# Side-chain replacements in a minibinder against a Bacillota RNase III domain-containing protein

The target was an RNase III domain-containing protein from Bacillota.

Target sequence: MDNEKIRLKMTELQEKIGYQFSDINWLSAAMKSEKIEVRNVGKNHKEYTNEGLATVGDAVLKAVISDFLYKGGVTRKGEITTRKSELENNKSFRKIMTDKKLIEYAYNNEYFQSDNPPKHKQVVNKKHDPYIEAIVGAVYYDAGFDKTKKWIIEWLLPLLEKYRLNN

Starting binder sequence: MKKVTEDQKDQLRYLLWKMYRKLLKKHPEDEDAISRLYLRLMREINGVEDEEGYEELKRLLKSV

Backbone model:
Amino acid sequence: MDNEKIRLKMTELQEKIGYQFSDINWLSAAMKSEKIEVRNVGKNHKEYTNEGLATVGDAVLKAVISDFLYKGGVTRKGEITTRKSELENNKSFRKIMTDKKLIEYAYNNEYFQSDNPPKHKQVVNKKHDPYIEAIVGAVYYDAGFDKTKKWIIEWLLPLLEKYRLNN
Amino acid sequence: MKKVTEDQKDQLRYLLWKMYRKLLKKHPEDEDAISRLYLRLMREINGVEDEEGYEELKRLLKSV
Repeated sequence: MDNEKIRLKMTELQEKIGYQFSDINWLSAAMKSEKIEVRNVGKNHKEYTNEGLATVGDAVLKAVISDFLYKGGVTRKGEITTRKSELENNKSFRKIMTDKKLIEYAYNNEYFQSDNPPKHKQVVNKKHDPYIEAIVGAVYYDAGFDKTKKWIIEWLLPLLEKYRLNN
Repeated sequence: MKKVTEDQKDQLRYLLWKMYRKLLKKHPEDEDAISRLYLRLMREINGVEDEEGYEELKRLLKSV
């Protein structure tokens, strides 16, 4: 995979998500989806290289939504939990990725998803969609909590509400 | 002239989000226009510098 092609693709992607990275390698890490087999005692299992970043992004997104609701006057535990859960769902994340054409920027060691790879070499897996949360993690490591909160409120939150209602 | 705090801007952002949700639920056919309004008003909130601007935005956002 050509590093200059990756850098150019990520430069395009950051414009689509409305965030200018100080270190574009964070976005590259979010969009790189290489399948790794990890040996456990007597078993193999699969992980994707961007799953760690997605785990961080999940935590950040939850904190941002909770903070936003609390400062807005939604202070009861049950109400915060319910409203957060309604916004965070994999169906909405997938719709953002497809409708905004962000899935085309997913890549592995051989292909971008936009290269239309052979069936057995597909970059994306419909059952595993880490990309929105991985991008949140990338913005977080690049910009810190406060700037990530602003970006989420401005770009991600309205999309989450839009696709929640359309479900 | 007092400066607007980030907590005050967060309060405006929450009001804007409530307005966005109400409009989107009532007028789903106008989603594109509502989304552009959201971003425009978010830019106004980000740029507010004094109490007069804060109160003007607060009144606007509550009127919906």

Every structure and every judgement about binding reported here came from computational prediction, not from measurement.

## Binder positions 10 and 31 and the target's lysines

The first step was D10F, in binder helix 1, where Asp10 formed salt bridges with target Lys71 and Lys149. The replacement was predicted to weaken binding. Phe10 lay against target Phe68 and Lys71, and the neighbouring aromatic contacts rearranged. The ring probably returned less than the two charge pairs had supplied, and the starting sequence remained the working design.

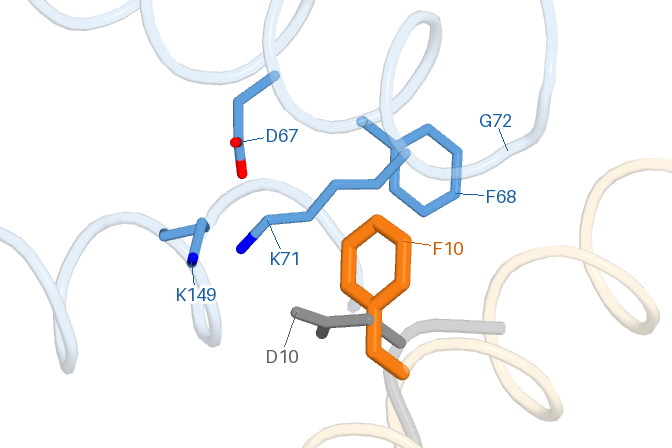
D10F near target Phe68, Lys71 and Lys149, with the old side chain gray, the new one orange and target residues blue. Each close-up shows one of several predicted models, with close polar atoms joined by dashes; the text counts only contacts that most of the models share.

Next came E6G/K25I/E31S. In helix 1, binder Glu6 paired with target Lys150 and Lys25 grazed target Leu165; in helix 2, Glu31 lay against target Lys162 and formed a salt bridge with it. The combination was predicted to be neutral and was not kept. Both salt bridges disappeared, but binder Ile25 rested on Leu165 and binder Asp32 took over the pairing with Lys162, which may have compensated.

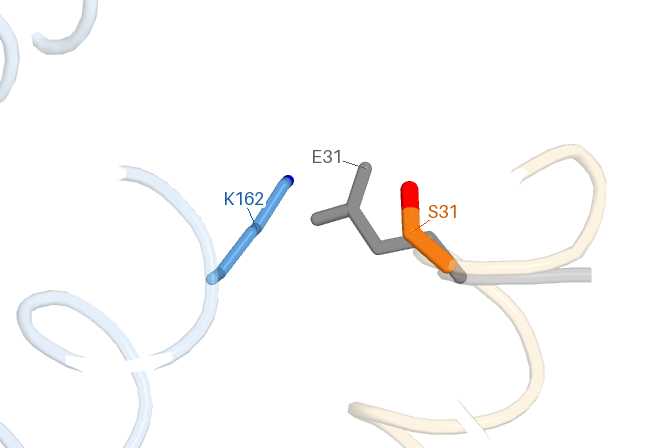
E31S beside target Lys162.

K25R/E31M again altered the binder residues facing target Leu165 and Lys162. Predicted binding was essentially unchanged, and the working design stood. Arg25 only brushed Leu165, while Met31 kept the packing on Lys162 without a salt bridge, suggesting that the charge at position 31 was dispensable.

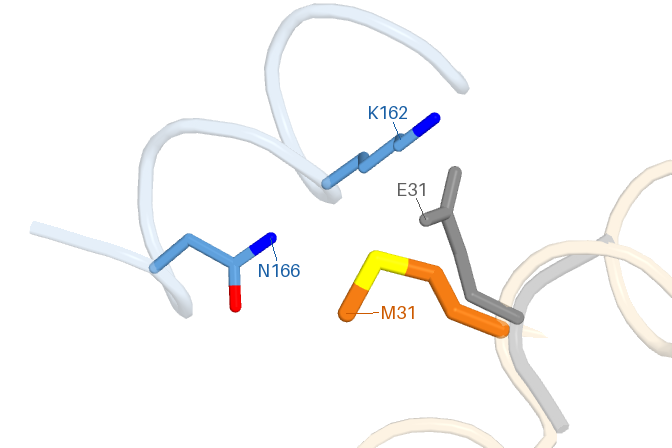
E31M near target Lys162 and Asn166.

D10Y/E31A removed the binder acids that paired with target Lys71, Lys149 and Lys162. This step was predicted to be deleterious and was discarded. Tyr10 hydrogen-bonded to target Asp67 and the Phe68 backbone, and packed against Phe68, Lys71, Lys149 and Ile153. Ala31 scarcely reached Lys162, although binder Asp32 again paired with it. The lost salt bridges may have outweighed the ring's contacts, but the cost could not be assigned to either replacement.

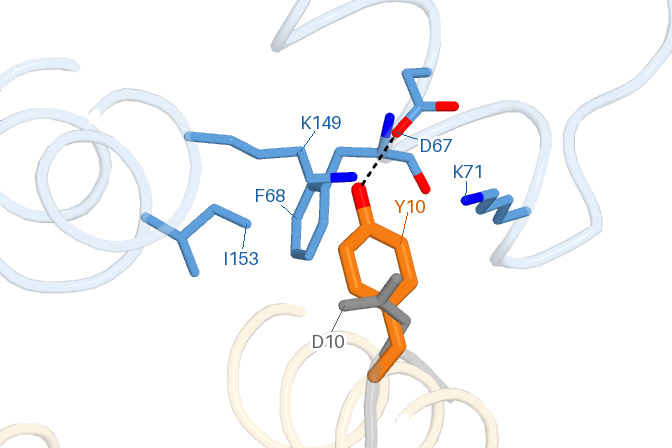
D10Y among target Asp67, Phe68, Lys71, Lys149 and Ile153.

## The surface around target Pro158 and Phe68

S35L changed a serine in binder helix 2 that had no persistent contact with the target. It was predicted to strengthen binding and entered the working design. Leu35 settled against target Pro158, and binder Asp32 paired with target Lys162. Covering the nonpolar proline ring probably outweighed the accompanying losses: binder Asp10 released target Lys71, and binder Tyr14 lost its contacts with target Leu69 and Arg83.

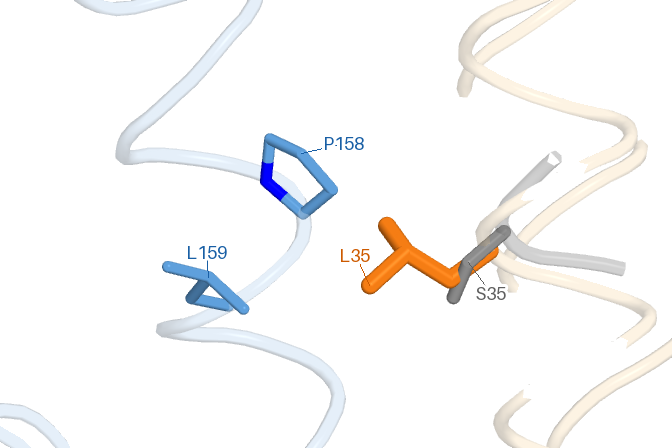
S35L beside target Pro158 and Leu159.

In Y14D/N46H, the outgoing binder residues were Tyr14 of helix 1, which rested on target Phe68 and Gly72, and Asn46 of helix 2, which hydrogen-bonded to target Glu154. The pair was predicted to be strongly deleterious and was dropped. No reliable binding arrangement emerged, so new contacts could not be read. A short, charged aspartate seemed a poor substitute for a ring on a nonpolar patch, although His46 may also have contributed.

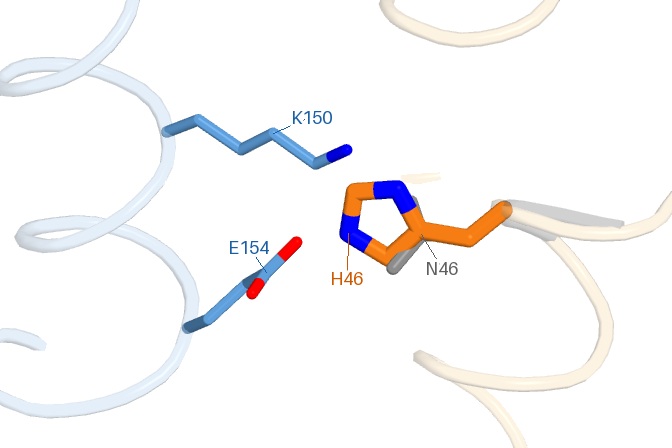
N46H near target Lys150 and Glu154, with the variant superimposed on the earlier design's pose.

The following step, W17Y, concerned the tryptophan in binder helix 1 that contacted target Phe68, Leu87, Leu157 and Glu161. The prediction was for stronger binding, and Tyr17 was carried forward. It no longer reached Leu87, but preserved the other three contacts and added a hydrogen bond to Glu161. Tyrosine probably suited this boundary between nonpolar and charged surface, offering a ring to one and a hydroxyl to the other.

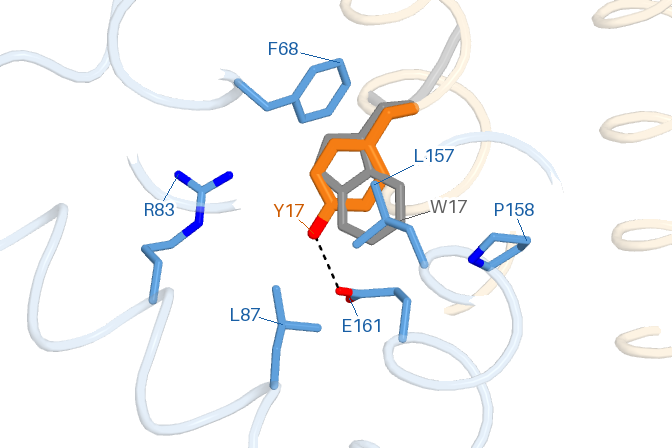
W17Y among target Phe68, Leu87, Leu157 and Glu161.

## Target Glu161 and the flanking patches

R21E/L24K/N46D changed three charges. Binder Arg21 formed a salt bridge with target Glu161 while lying near the like-charged Arg83 and Arg164. Binder Leu24 lay across target Glu161, Lys162 and Leu165, and Asn46 bonded to target Glu154. Binding was predicted to weaken greatly, so the working design was retained. Glu21 and Asp46 found salt bridges with target Arg164 and Lys150, but now sat beside the acids Glu161 and Glu154, respectively. Lys24 touched only Lys162. Repulsion and lost packing plausibly overwhelmed the new pairings.

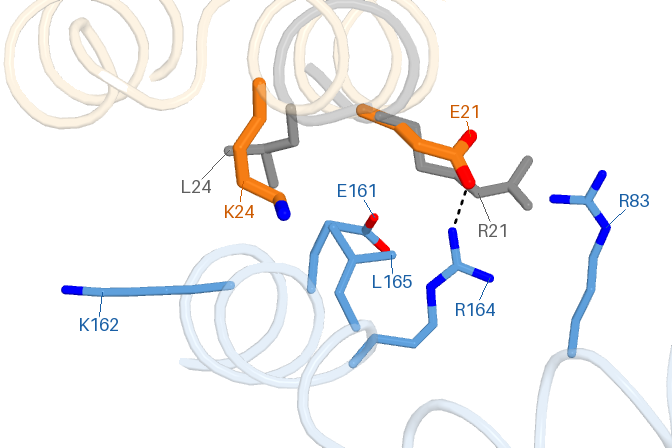
R21E/L24K near target Glu161, Lys162, Arg164 and Leu165.

Y17D/L35V revisited binder Tyr17, with its contacts to target Phe68, Leu157 and Glu161, and binder Leu35, on target Pro158. A large deleterious effect was predicted, and neither change was kept. The complex could not be modelled with confidence. Aspartate would bring a negative charge to nonpolar surface beside Glu161, and valine might fall short of Pro158; either could have mattered.

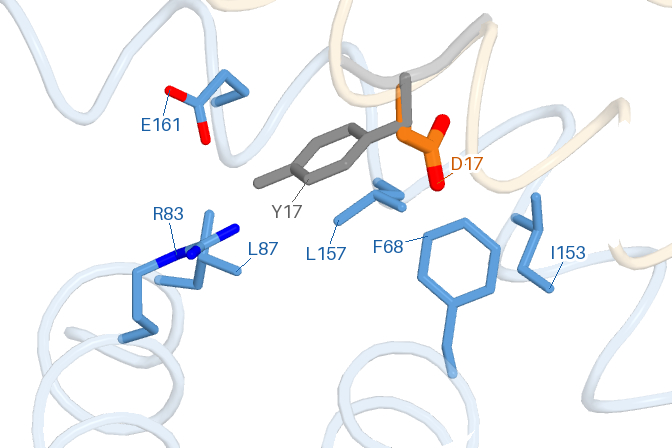
Y17D near target Phe68, Leu157 and Glu161, with the variant superimposed on the earlier design's pose.

Y14M/Y20Q exchanged two rings in binder helix 1. Tyr14 now covered target Phe68, Leu69 and Gly72, while Tyr20 packed against target Pro158 and Glu161 and hydrogen-bonded to the Pro158 backbone. The step was predicted to be neutral and left the working design as it was. Met14 still covered Phe68 and Gly72, Gln20 reproduced the contacts of Tyr20, and a few others came and went elsewhere. Neither position appeared to require an aromatic ring.

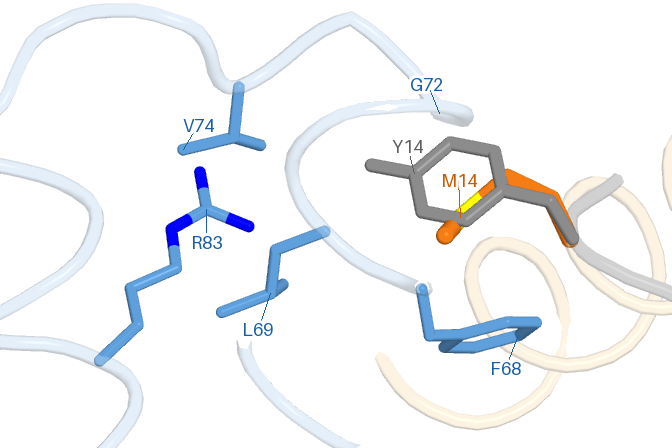
Y14M near target Phe68, Leu69 and Gly72.

Y20R/Y38K replaced the two binder tyrosines that lay against target Pro158. Tyr20 also bonded to that residue's backbone, and Tyr38, in helix 2, to the backbone of target Ile153. These replacements were predicted to weaken binding severely and were set aside. No dependable placement of the binder was obtained. Two flexible cations were probably poor cover for the proline, especially with target Lys162 nearby.

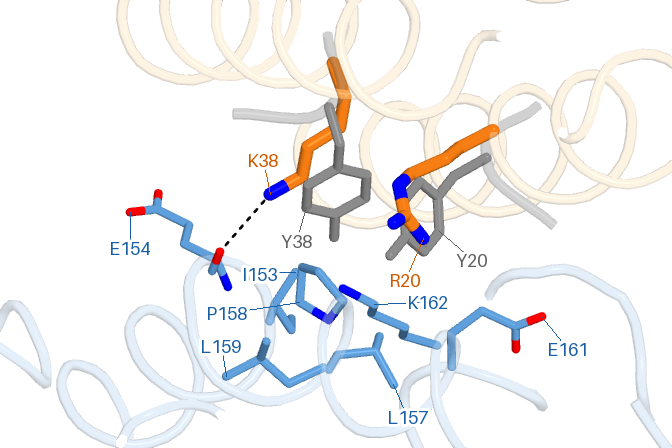
Y20R/Y38K around target Ile153, Pro158, Glu161 and Lys162.

Y20R/L24V/K25Y involved the end of binder helix 1: Tyr20 on target Pro158 and Glu161, Leu24 on target Glu161, Lys162 and Leu165, and Lys25, by now without a regular partner. This combination was predicted to be markedly deleterious and was not adopted. Arg20 kept the packing and backbone bond at Pro158 but lost Glu161, and neither Val24 nor Tyr25 engaged the target. Valine was probably too short to stand in for leucine, though arginine may have shared the cost.

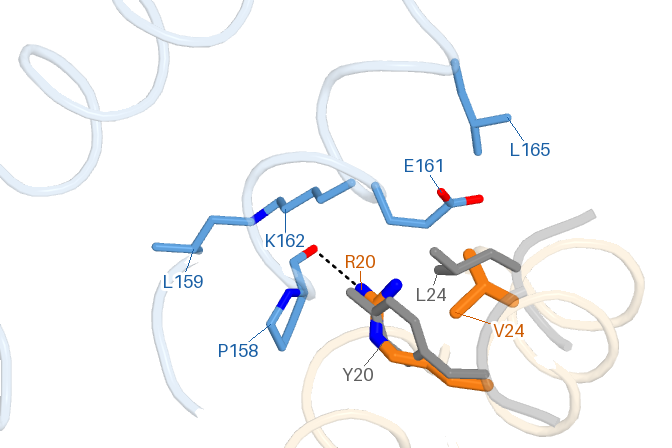
Y20R/L24V near target Pro158, Glu161, Lys162 and Leu165.

Y14D/R21Q/N46R spanned the interface, removing binder Tyr14 from the target's Phe68 patch, Arg21 from its salt bridge with target Glu161, and Asn46 from its bond to target Glu154. Much weaker binding was predicted, and the working design was unaltered. As with the earlier Asp14 variant, no trustworthy complex emerged. The repetition cast suspicion on aspartate there, but both variants had also lost Asn46.

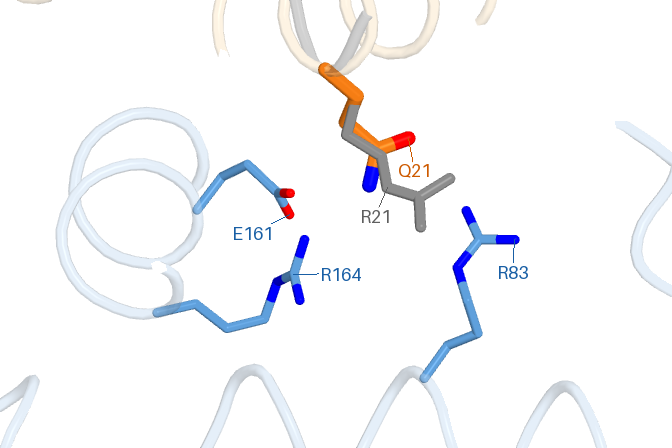
R21Q near target Arg83, Glu161 and Arg164, with the variant superimposed on the earlier design's pose.

## Target Arg83, Ile153 and the binder's outer positions

D10Y/K18E paired two replacements in binder helix 1. Asp10 retained only its salt bridge to target Lys149, and Lys18 had no lasting target contact. The step was predicted to be beneficial, and both changes joined the working design. Glu18 formed a salt bridge with target Arg83, Tyr10 made the same contacts as in D10Y/E31A, and binder Arg13 gained packing on target Phe68. Since that earlier variant had fared worse, the charge reversal at position 18 was an attractive explanation. However, the background also differed, and Asp10 now had one fewer salt bridge to lose.

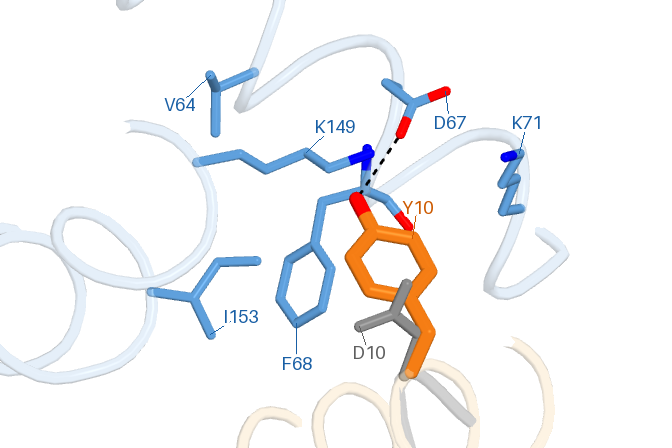
D10Y among target Asp67, Phe68, Lys71, Lys149 and Ile153.

R13Y/L39H/E51Q altered one residue in each binder helix. Arg13 packed against target Phe68 and Ile153 but lay near the like-charged Lys150, Leu39 just touched target Glu154, and Glu51 made no sustained contact. Together they were predicted to strengthen binding, and all were retained. Tyr13 packed against Phe68, Lys150 and Ile153, His39 bonded to the Glu154 backbone, and binder Asn46 gained a hydrogen bond to Lys150. Gln51 remained unengaged, while binder Tyr10 lost its contacts with target Asp67 and Phe68. Relieved repulsion and the new hydrogen bonds were plausible causes, although no replacement was tested alone.

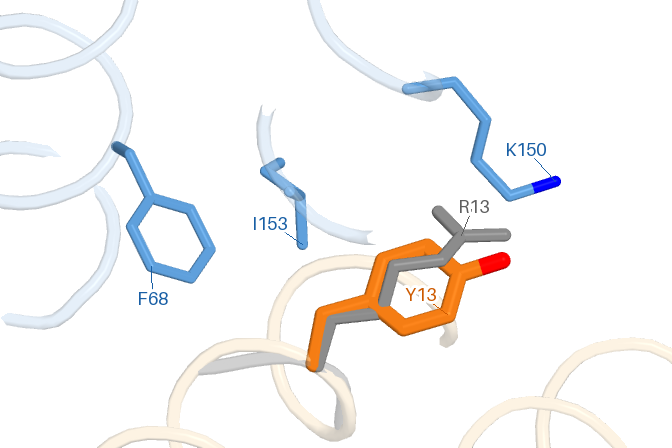
R13Y against target Phe68, Lys150 and Ile153.

K62E reversed a charge in binder helix 3, where Lys62 had no stable target contact. It was predicted to be neutral and was not carried forward. Glu62 likewise found no partner, as expected for a position away from the interface.

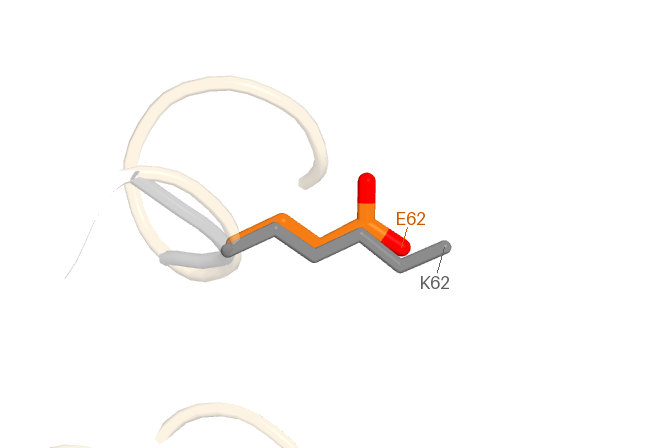
K62E, with no target residue close enough to be drawn.

## The final interface

The best design overall carried D10Y/R13Y/W17Y/K18E/S35L/L39H/E51Q. Its interface was modelled with confidence, and it was predicted to bind far more strongly than the starting design.

Final binder sequence: MKKVTEDQKYQLYYLLYEMYRKLLKKHPEDEDAILRLYHRLMREINGVEDQEGYEELKRLLKSV

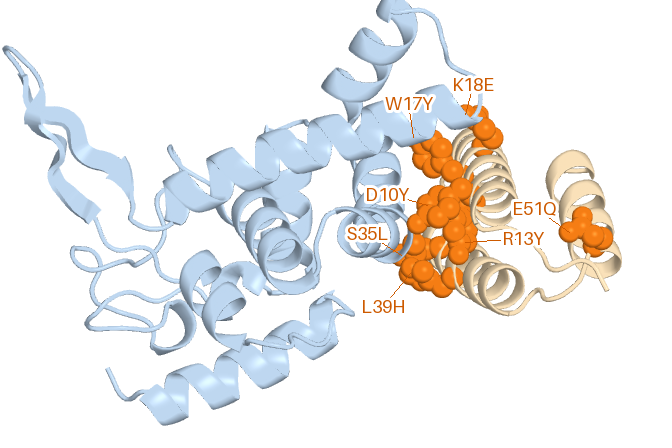
The final complex, with the target pale blue, the binder pale orange and side chains differing from the start shown as orange spheres.

The predictions favored broad coverage of target Phe68, Ile153, Leu157 and Pro158 by binder helices 1 and 2. The clearest preferences, each from a single replacement, were leucine at binder position 35, against Pro158, and tyrosine at 17, combining packing with a hydrogen bond to target Glu161. Tyrosine or methionine served at 14, and tyrosine or glutamine at 20. Tyr13, Leu24 and Tyr38 extended the binder's coverage, while Tyr10 was favored only in a later combination.

Around this core, the predictions favored complementary polar groups: binder Glu18 opposite target Arg83, Arg21 opposite Glu161, and His39 and Asn46 as hydrogen-bond partners near Glu154. Binder positions 6, 25, 31 and 62 appeared tolerant. The features to avoid, inferred mostly from combined replacements, were aspartate at binder positions 14 or 17, cations at 20 and 38, a short or charged side chain at 24, and acids facing target Glu154 or Glu161.